# Editing a minibinder against a Streptomyces anti-anti-sigma factor

The starting design is a 67-residue minibinder that lays its third strand alongside a short strand of its target, an anti-anti-sigma factor from Streptomyces.

Target sequence: MPFRLTLILHDAPHCTRRCLLLAMPGEIDLANYEELYAEMRAAVDALHARIDSLVLDFTGTAFMDSRGARLVSATREYAVRSGVAVRLAAGGTPETGGVALRVITLTGIRRDVPVYGTVLEAVEGVDELGLELGDAGGW

Starting design: MRVKIFENYYEIIKEDGDIVVVSKDTKKGKRIREILKSGIPRYLENGIPVVDPSEELRERILKVINR

Here is the predicted structure of the unmutated complex.
Amino acid sequence: MPFRLTLILHDAPHCTRRCLLLAMPGEIDLANYEELYAEMRAAVDALHARIDSLVLDFTGTAFMDSRGARLVSATREYAVRSGVAVRLAAGGTPETGGVALRVITLTGIRRDVPVYGTVLEAVEGVDELGLELGDAGGW
Amino acid sequence: MRVKIFENYYEIIKEDGDIVVVSKDTKKGKRIREILKSGIPRYLENGIPVVDPSEELRERILKVINR
């Protein structure tokens, strides 16, 4: 399994935030993107009735190519058919340098998928990284 | 191939338009740094240093990022 799955369900009676958190691997490239996509489809197939959203956690990704961007788009298209929204956590750490955020920005995926700085923000859906400002800063 | 040198990562733009971004704080990033140390001329594009590696250096970089 190329990533870890975490099902997040809130206990509060009025809470509607049910999500599946997928911790993406440190490297995303031609060698693993097909397996990643297959696993994401399988997770959506298995859990779509139990979740409202899929959170893709790229905060640990230190190498990513354009196929990683296509992977996000393909996963969103698949998940939407089952009523599952996709959100991204792509803020960098000093070690990763913001690699995934750079790829996500360059490929235009931000137009279609909400992008957050941290996993907590993406899970809660309450605060977006200022990505339009982040592009201007180049950091 | 074009290699953009950001503070924390390399952005590698291949001839076919595919882009690879790799953190400098990784084994692959360190290998790319060593390849680029050979005095390759850099130019600025919107304040960002850019290298157009020779065919020889391009192939060495490709071996790093395709593994």
């Amino acid at each position: 399994m190329p990533f870890r799955l975490t099902l997040i369900l809130h206990d509060a009676p009025h809470c509607t935030r049910r999500c599946l958190l997928l911790a993406m691997p440190g490297e995303i490239d031609l060698a693993n993107y097909e397996e990643l996509y297959a696993e994401m489809r399988a997770a959506v197939d298995a859990l779509h009735a139990r979740i409202d959203s899929l959170v893709l956690d790229f905060t640990g990704t230190a190498f990513m190519d354009s196929r990683g961007a296509r992977l996000v788009s393909a996963t969103r298209e698949y998940a939407v058919r089952s009523g599952v929204a996709v959100r991204l956590a792509a803020g960098g750490t000093p070690e990763t340098g913001g690699v995934a955020l750079r790829v996500i920005t360059l490929t235009g995926i931000r137009r279609d998928v909400p992008v957050y700085g941290t996993v907590l923000e993406a899970v809660e859906g309450v605060d977006e990284l200022g990505l339009e400002l982040g592009d201007a800063g180049g950091w | 191939m074009r290699v953009k040198i950001f503070e924390n990562y390399y952005e590698i733009i291949k001839e076919d338009g595919d882009i690879v971004v790799v953190s400098k704080d990784t084994k692959k990033g360190k290998r790319i740094r060593e390849i680029l140390k050979s005095g390759i001329p850099r130019y600025l594009e919107n304040g960002i240093p850019v290298v157009d590696p020779s065919e020889e250096l391009r192939e060495r970089i490709l071996k790093v990022i395709n593994r």

Binder residues Ile19, Val21 and Ser23 form backbone hydrogen bonds with target residues Ser66, Met64 and Ala62, respectively. On one side of this pairing, the binder's Val20, Val22, Lys28 and Ile65 gather around the target's Phe63. On the other, the binder's Tyr9, Glu11, Ile19 and Val21 meet a helical patch of the target made of Val99, Arg102, Val103 and Leu106.

All structures and effects on binding described here are computed predictions, not measurements. Each trial edits the best design so far, called the template, and is compared with it.

## Trial 1: V20E

The V20E variant is expected to be a much weaker binder. Binder Val20 rests against target Phe63 and Asp65, and with glutamate there the binder cannot be placed reliably. A negative charge probably suits neither the aromatic ring nor the neighbouring acid.

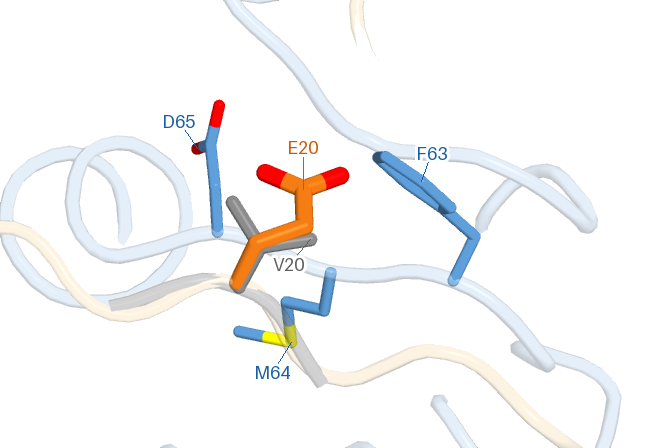
V20E laid onto the template's pose, with the old side chain gray, the new one orange, and target Phe63, Met64 and Asp65 blue. Dashes in these pictures mark polar contacts in a single prediction; the text counts only contacts that most of the models share.

## Trial 2: K28R

With K28R, the design is expected to be a stronger binder and becomes the template. Lys28, in the binder's first helix, touches target Phe63 and forms a salt bridge with Glu27. Arginine keeps both interactions and also bridges to target Asp29, plausibly because its broad guanidinium group can span both acids. The gain comes even though binder Ser23 loses its contacts with target Glu95 and Thr96.

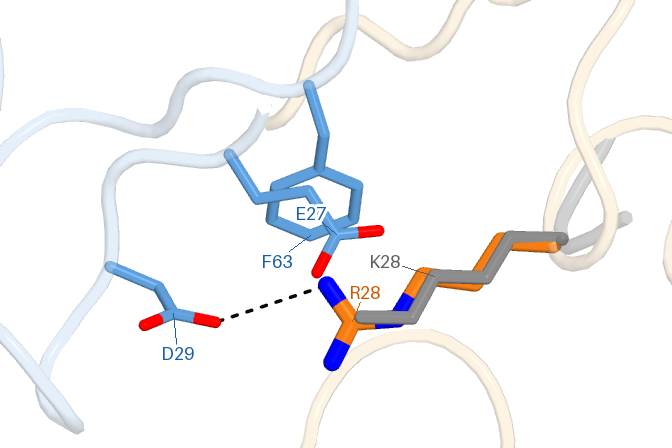
K28R beside target Glu27, Asp29 and Phe63.

## Trial 3: V22A, I32V and I48T

Together, V22A, I32V and I48T are expected to give a stronger binder, and all are carried forward. Binder Ala22 still touches target Phe63, while binder positions 32 and 48 have no steady target contact before or after. Binder Ser23 regains its hydrogen bond to the backbone of target Glu95 and its contact with Thr96. A smaller residue at 22 may let the strand settle, but no edit is tested separately.

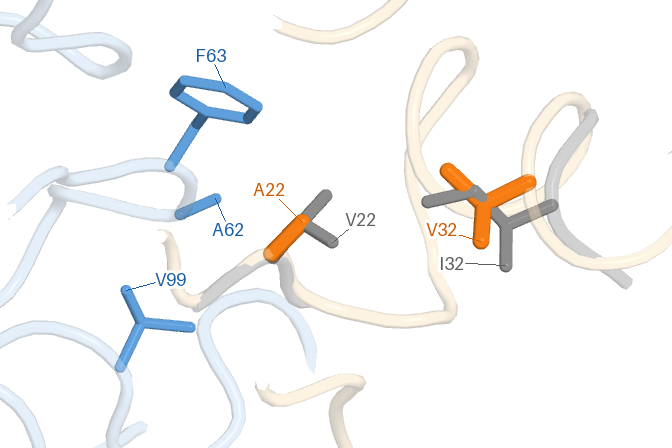
V22A and I32V, with target Ala62, Phe63 and Val99.

## Trial 4: I19Y

A much weaker binder is expected from I19Y. Binder Ile19 pairs its backbone with target Ser66 and leans on Leu106, whereas the variant has no dependable predicted placement. The tyrosine ring may fit poorly where a compact, branched side chain sits.

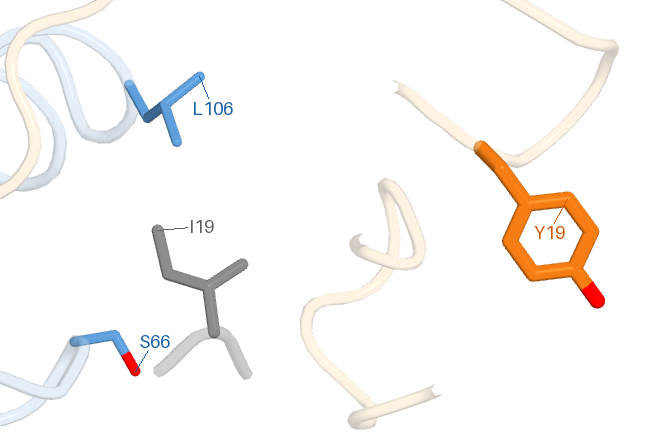
I19Y overlaid on the template's pose, near target Ser66 and Leu106.

## Trial 5: I19Y and T26I

Combining I19Y with T26I is expected to yield a far weaker binder. Thr26, in a binder loop, only grazes target Ala62 in the template, and the variant's position is uncertain. Since I19Y alone has this effect, the trial says little about isoleucine at 26.

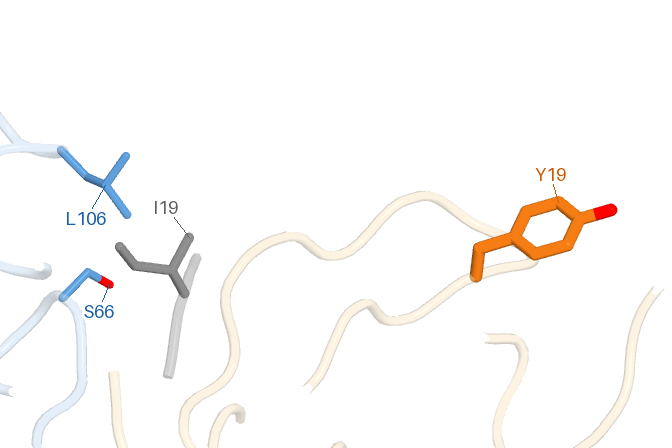
I19Y from this variant, overlaid on the template's pose by target Ser66 and Leu106.

## Trial 6: E11I

The E11I design is expected to be a weaker binder. Glu11, on the binder's second strand, forms a salt bridge with target Arg102 and touches Leu106. Isoleucine touches both but cannot pair with the charge. Binder Tyr9 gains a hydrogen bond to Arg102, while binder Asn8 loses contact with target Gly97. Nonpolar contact apparently does not make up for the salt bridge.

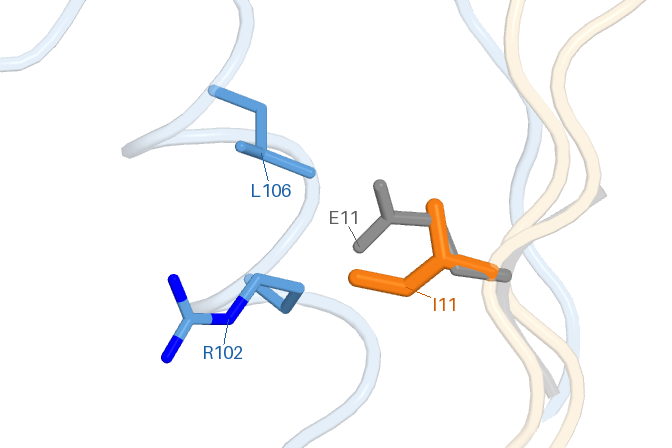
E11I beside target Arg102 and Leu106.

## Trial 7: F6Y, E11Y and R28W

F6Y, E11Y and R28W are expected to make a much weaker binder. Binder Phe6 only brushes target Arg102, but Glu11 and Arg28 supply the binder's salt bridges to target Arg102, Glu27 and Asp29. No reliable complex emerges. Losing charge pairing on both sides of the strand is a likely cause, though the edits cannot be separated.

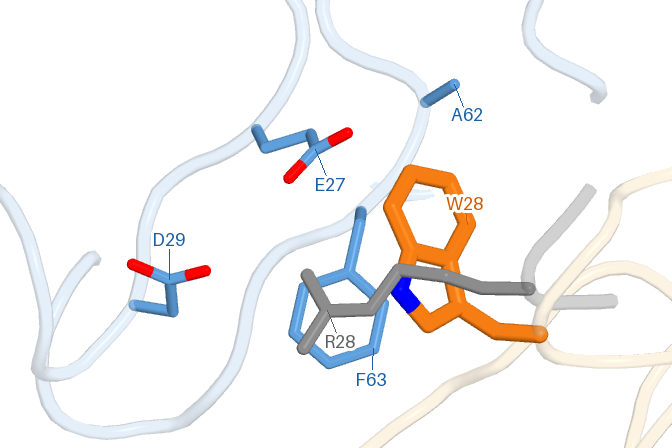
R28W with target Glu27, Asp29, Ala62 and Phe63.

## Trial 8: I19S, V50I and I65L

The variant carrying I19S, V50I and I65L is expected to be a far weaker binder. In the template, binder Ile19 touches target Leu106, binder Ile65 touches target Phe63, and binder Val50 makes no lasting target contact. The variant's docking is unresolved. Serine may be too small and polar to cover Leu106, although the other edits could contribute.

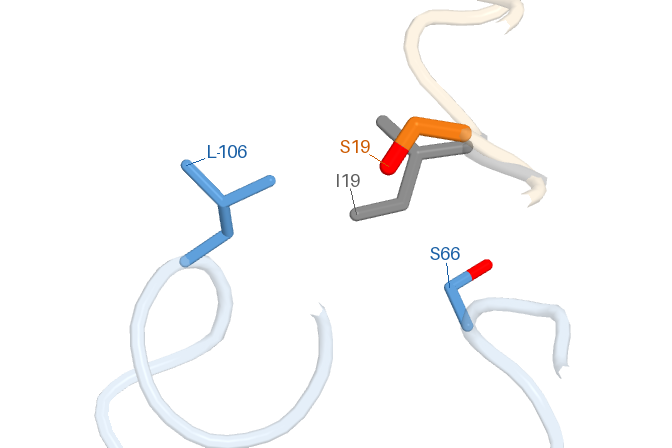
I19S superimposed on the template's pose, with target Ser66 and Leu106.

## Trial 9: V20D

V20D is expected to produce a much weaker binder. Valine's contacts with target Phe63 and Asp65 give way to an uncertain placement, as with glutamate. Both acids fare badly, which suggests that changing the side chain's length does not relieve the cost of a charge here.

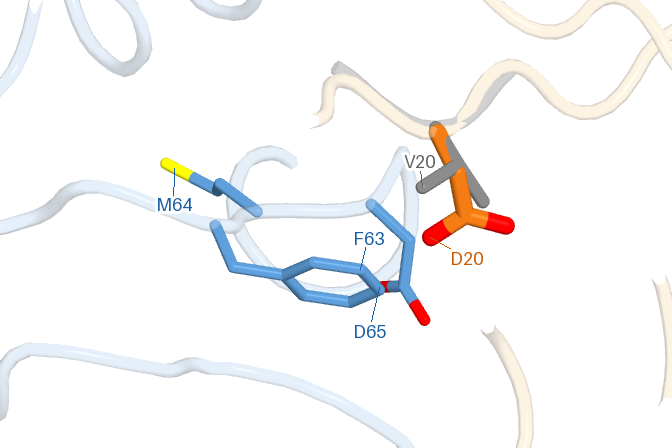
V20D overlaid on the template's pose, near target Phe63, Met64 and Asp65.

## Trial 10: V21L, R28L and R67E

With V21L, R28L and R67E, a far weaker binder is expected. Binder Val21 nestles against target Val99, Arg102 and Val103, while the binder's terminal Arg67 hardly reaches target Ala31. The variant finds no convincing fit. Leucine may crowd the space at 21 and cannot form salt bridges at 28, but each edit's share is unknown.

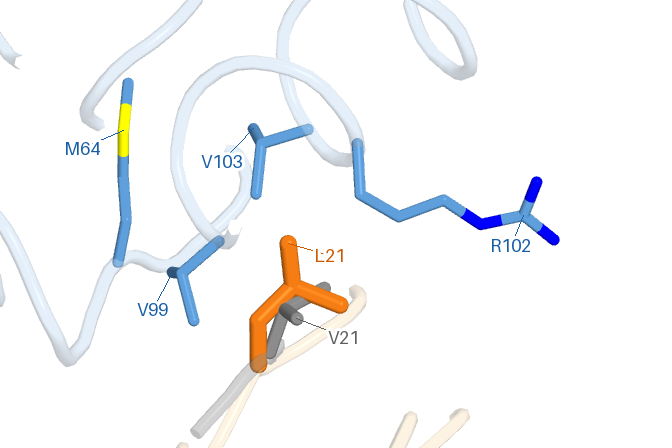
V21L laid onto the template's pose, among target Met64, Val99, Arg102 and Val103.

## Trial 11: V20F

The V20F variant is expected to be a much weaker binder. Phenylalanine touches target Phe63 and Asp65, as valine does. Binder Asp18 loses a hydrogen bond to target Ser66, but binder Lys14 also moves clear of the like-charged target Arg67. These contacts do not readily explain so large a drop, though the bulky ring may disturb the strand's seating.

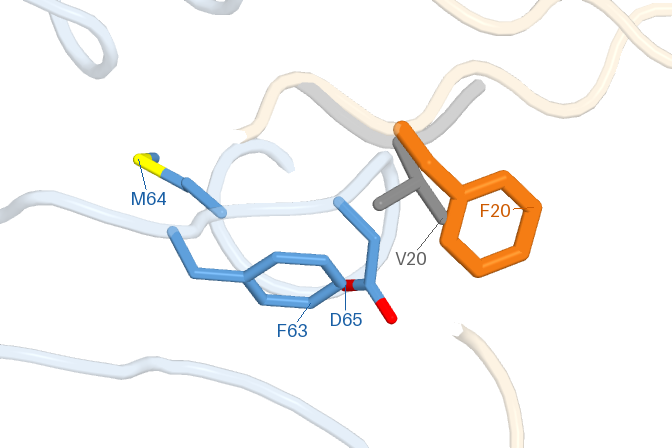
V20F beside target Phe63, Met64 and Asp65.

## Trial 12: E11N and R28K

E11N with R28K is expected to give a far weaker binder. Asparagine lacks the charge that pairs binder Glu11 with target Arg102, and the return to lysine undoes the edit that reaches target Asp29. The complex cannot be modelled with confidence. Lysine supports an interface in the starting design, so suspicion falls on E11N or the combination.

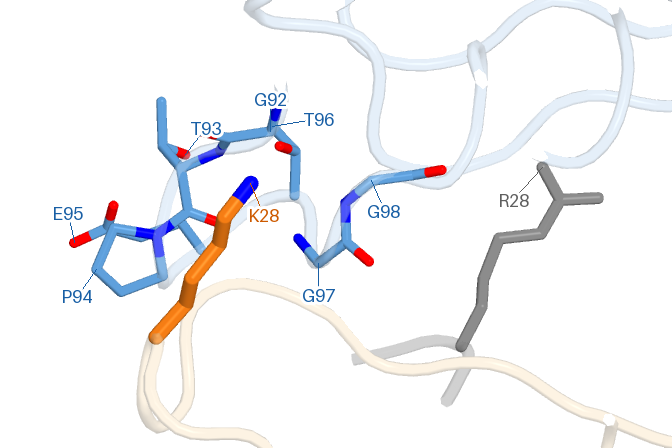
R28K overlaid on the template's pose, with target residues Gly92 through Gly98.

## Trial 13: N8H, A22M and R28F

A weaker binder is expected from N8H, A22M and R28F. Binder His8 keeps the loop contact with target Gly97, and binder Met22 stays against target Phe63. Phenylalanine at 28 touches target Glu27 and Phe63 but forms no salt bridges. That loss is the most visible change and a plausible cause, although it is not isolated.

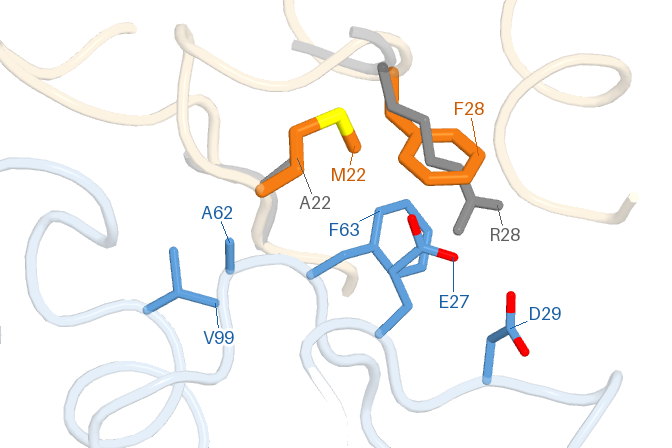
R28F and A22M, with target Glu27, Asp29, Ala62, Phe63 and Val99.

## Trial 14: T26I and G39A

The design with T26I and G39A is expected to be a stronger binder and becomes the template. Where binder Thr26 only skims target Ala62, isoleucine lies against both Ala62 and Phe63. Binder position 39 has no steady target contact in either form. Binder Lys14 moves away from target Arg67, and binder Asp18 loses its hydrogen bond to target Ser66, so that bond appears dispensable. Added nonpolar contact probably helps, though G39A could also contribute by stiffening its loop.

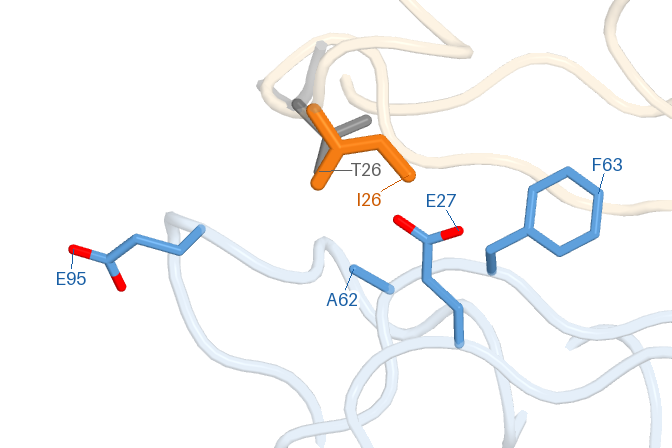
T26I with target Glu27, Ala62, Phe63 and Glu95.

## Trial 15: Y9E, E11D and R28F

Y9E, E11D and R28F together are expected to make a much weaker binder. In the template, binder Tyr9 covers target Gly97, Val99 and Arg102. The edits remove that ring, shorten the acid that reaches Arg102 and take away the charge facing target Glu27 and Asp29. Any of these could contribute to the variant's uncertain placement.

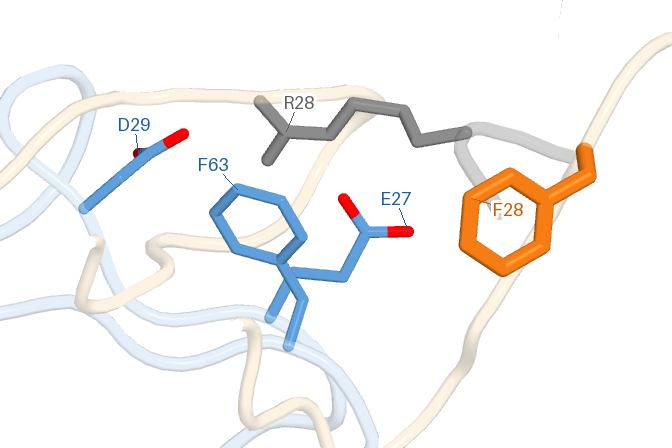
R28F superimposed on the template's pose, near target Glu27, Asp29 and Phe63.

## Trial 16: I19R

With I19R, the design is expected to be a far weaker binder. Isoleucine's backbone bonds to target Ser66 and its contact with Leu106 give way to no trustworthy arrangement. Alongside the tyrosine and serine variants, this suggests that the site prefers a medium-sized aliphatic side chain.

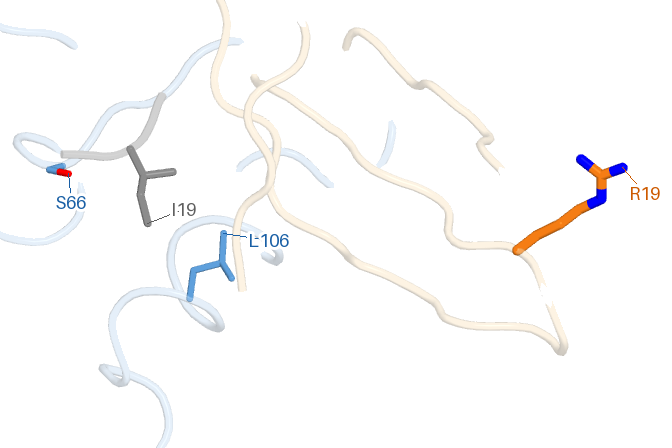
I19R laid onto the template's pose, beside target Ser66 and Leu106.

## Trial 17: V21F and A22W

V21F and A22W are expected to yield a much weaker binder. Binder Val21 faces the target's helical patch, and binder Ala22 faces target Phe63. With large rings on both faces of the strand, no reliable docking is found, perhaps because they hold its backbone away from target Met64.

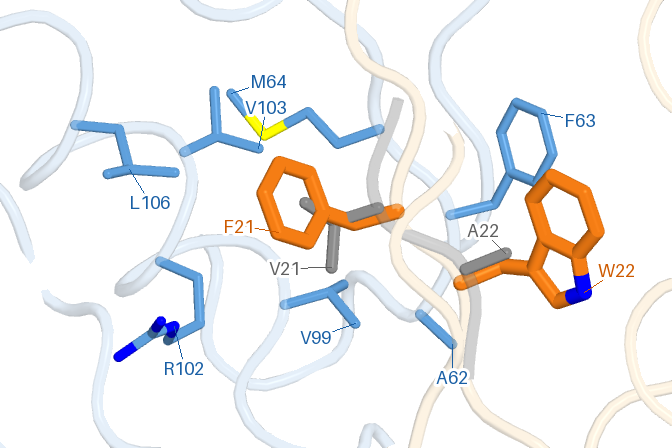
V21F and A22W, with target Phe63, Met64, Val99, Arg102 and Val103 among the residues drawn.

## Trial 18: V21T

The V21T variant is expected to be a much weaker binder. Threonine keeps the backbone bond to target Met64 and the contacts with Val99 and Arg102, but loses Val103. Binder Tyr9 also parts from target Gly97, and binder Glu11 from target Leu106. Threonine is close to valine in shape, so the likely cost is a hydroxyl group in largely nonpolar surroundings.

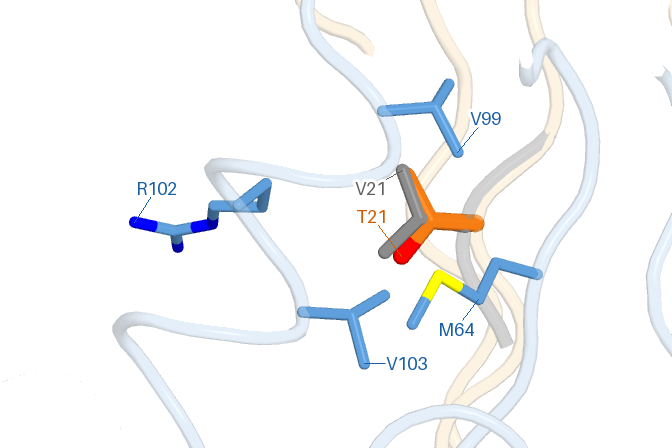
V21T among target Met64, Val99, Arg102 and Val103.

## Trial 19: E11D

A far weaker binder is expected from E11D. Binder Glu11 reaches target Arg102 and Leu106, whereas aspartate leaves the binder's position in doubt. The charge is unchanged, so reach may matter. Uncharged isoleucine keeps an interface on an earlier template, which suggests that aspartate's smaller nonpolar surface or poor suitability for strands also counts.

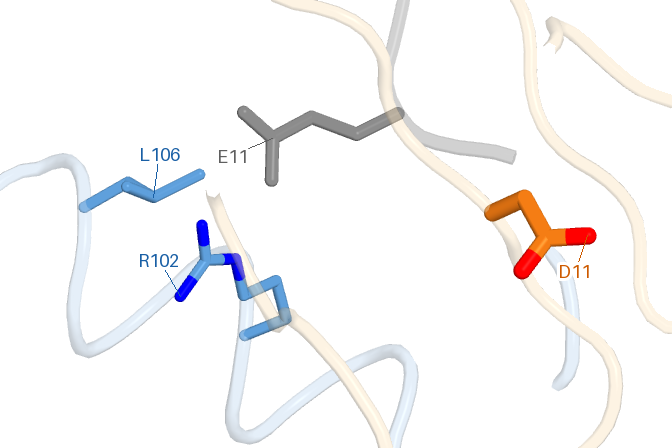
E11D overlaid on the template's pose, with target Arg102 and Leu106.

## The final design: V22A, T26I, K28R, I32V, G39A and I48T

The best design comes from trial 14 and also carries the edits of trials 2 and 3. It is expected to be a much stronger binder than the starting design, and its interface is predicted with confidence.

Final design: MRVKIFENYYEIIKEDGDIVVASKDIKRGKRVREILKSAIPRYLENGTPVVDPSEELRERILKVINR

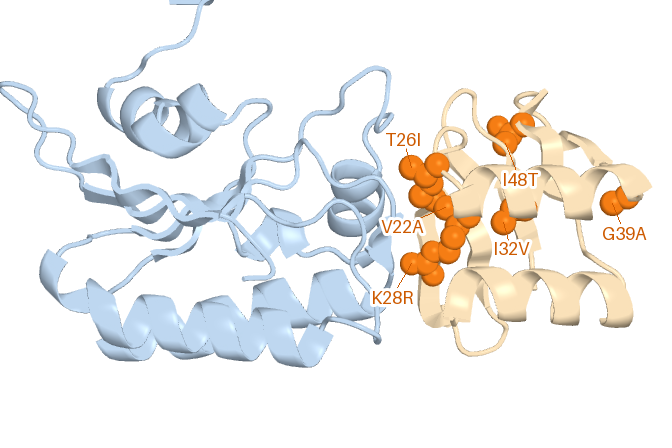
The final complex, with the target pale blue, the binder pale orange and the side chains that differ from the start as orange spheres.

## What this target wants from a binder

The predictions favor a binder strand that pairs with target Ala62, Met64 and Ser66 and carries branched, nonpolar side chains: Ile19 against target Leu106, Val20 against target Phe63, and Val21 against target Val99 and Val103. Around Phe63, the favored design also places binder Ala22, Ile26 and Ile65, although none is tested alone.

On the flanks, the predictions favor long, complementary charges: binder Arg28 for target Glu27 and Asp29, and binder Glu11 for target Arg102, with binder Tyr9 alongside. They argue against acids or a large ring at binder position 20, tyrosine or arginine at 19, even a small polar substitution at 21, and shortening or neutralizing the charged side chains at 11 and 28.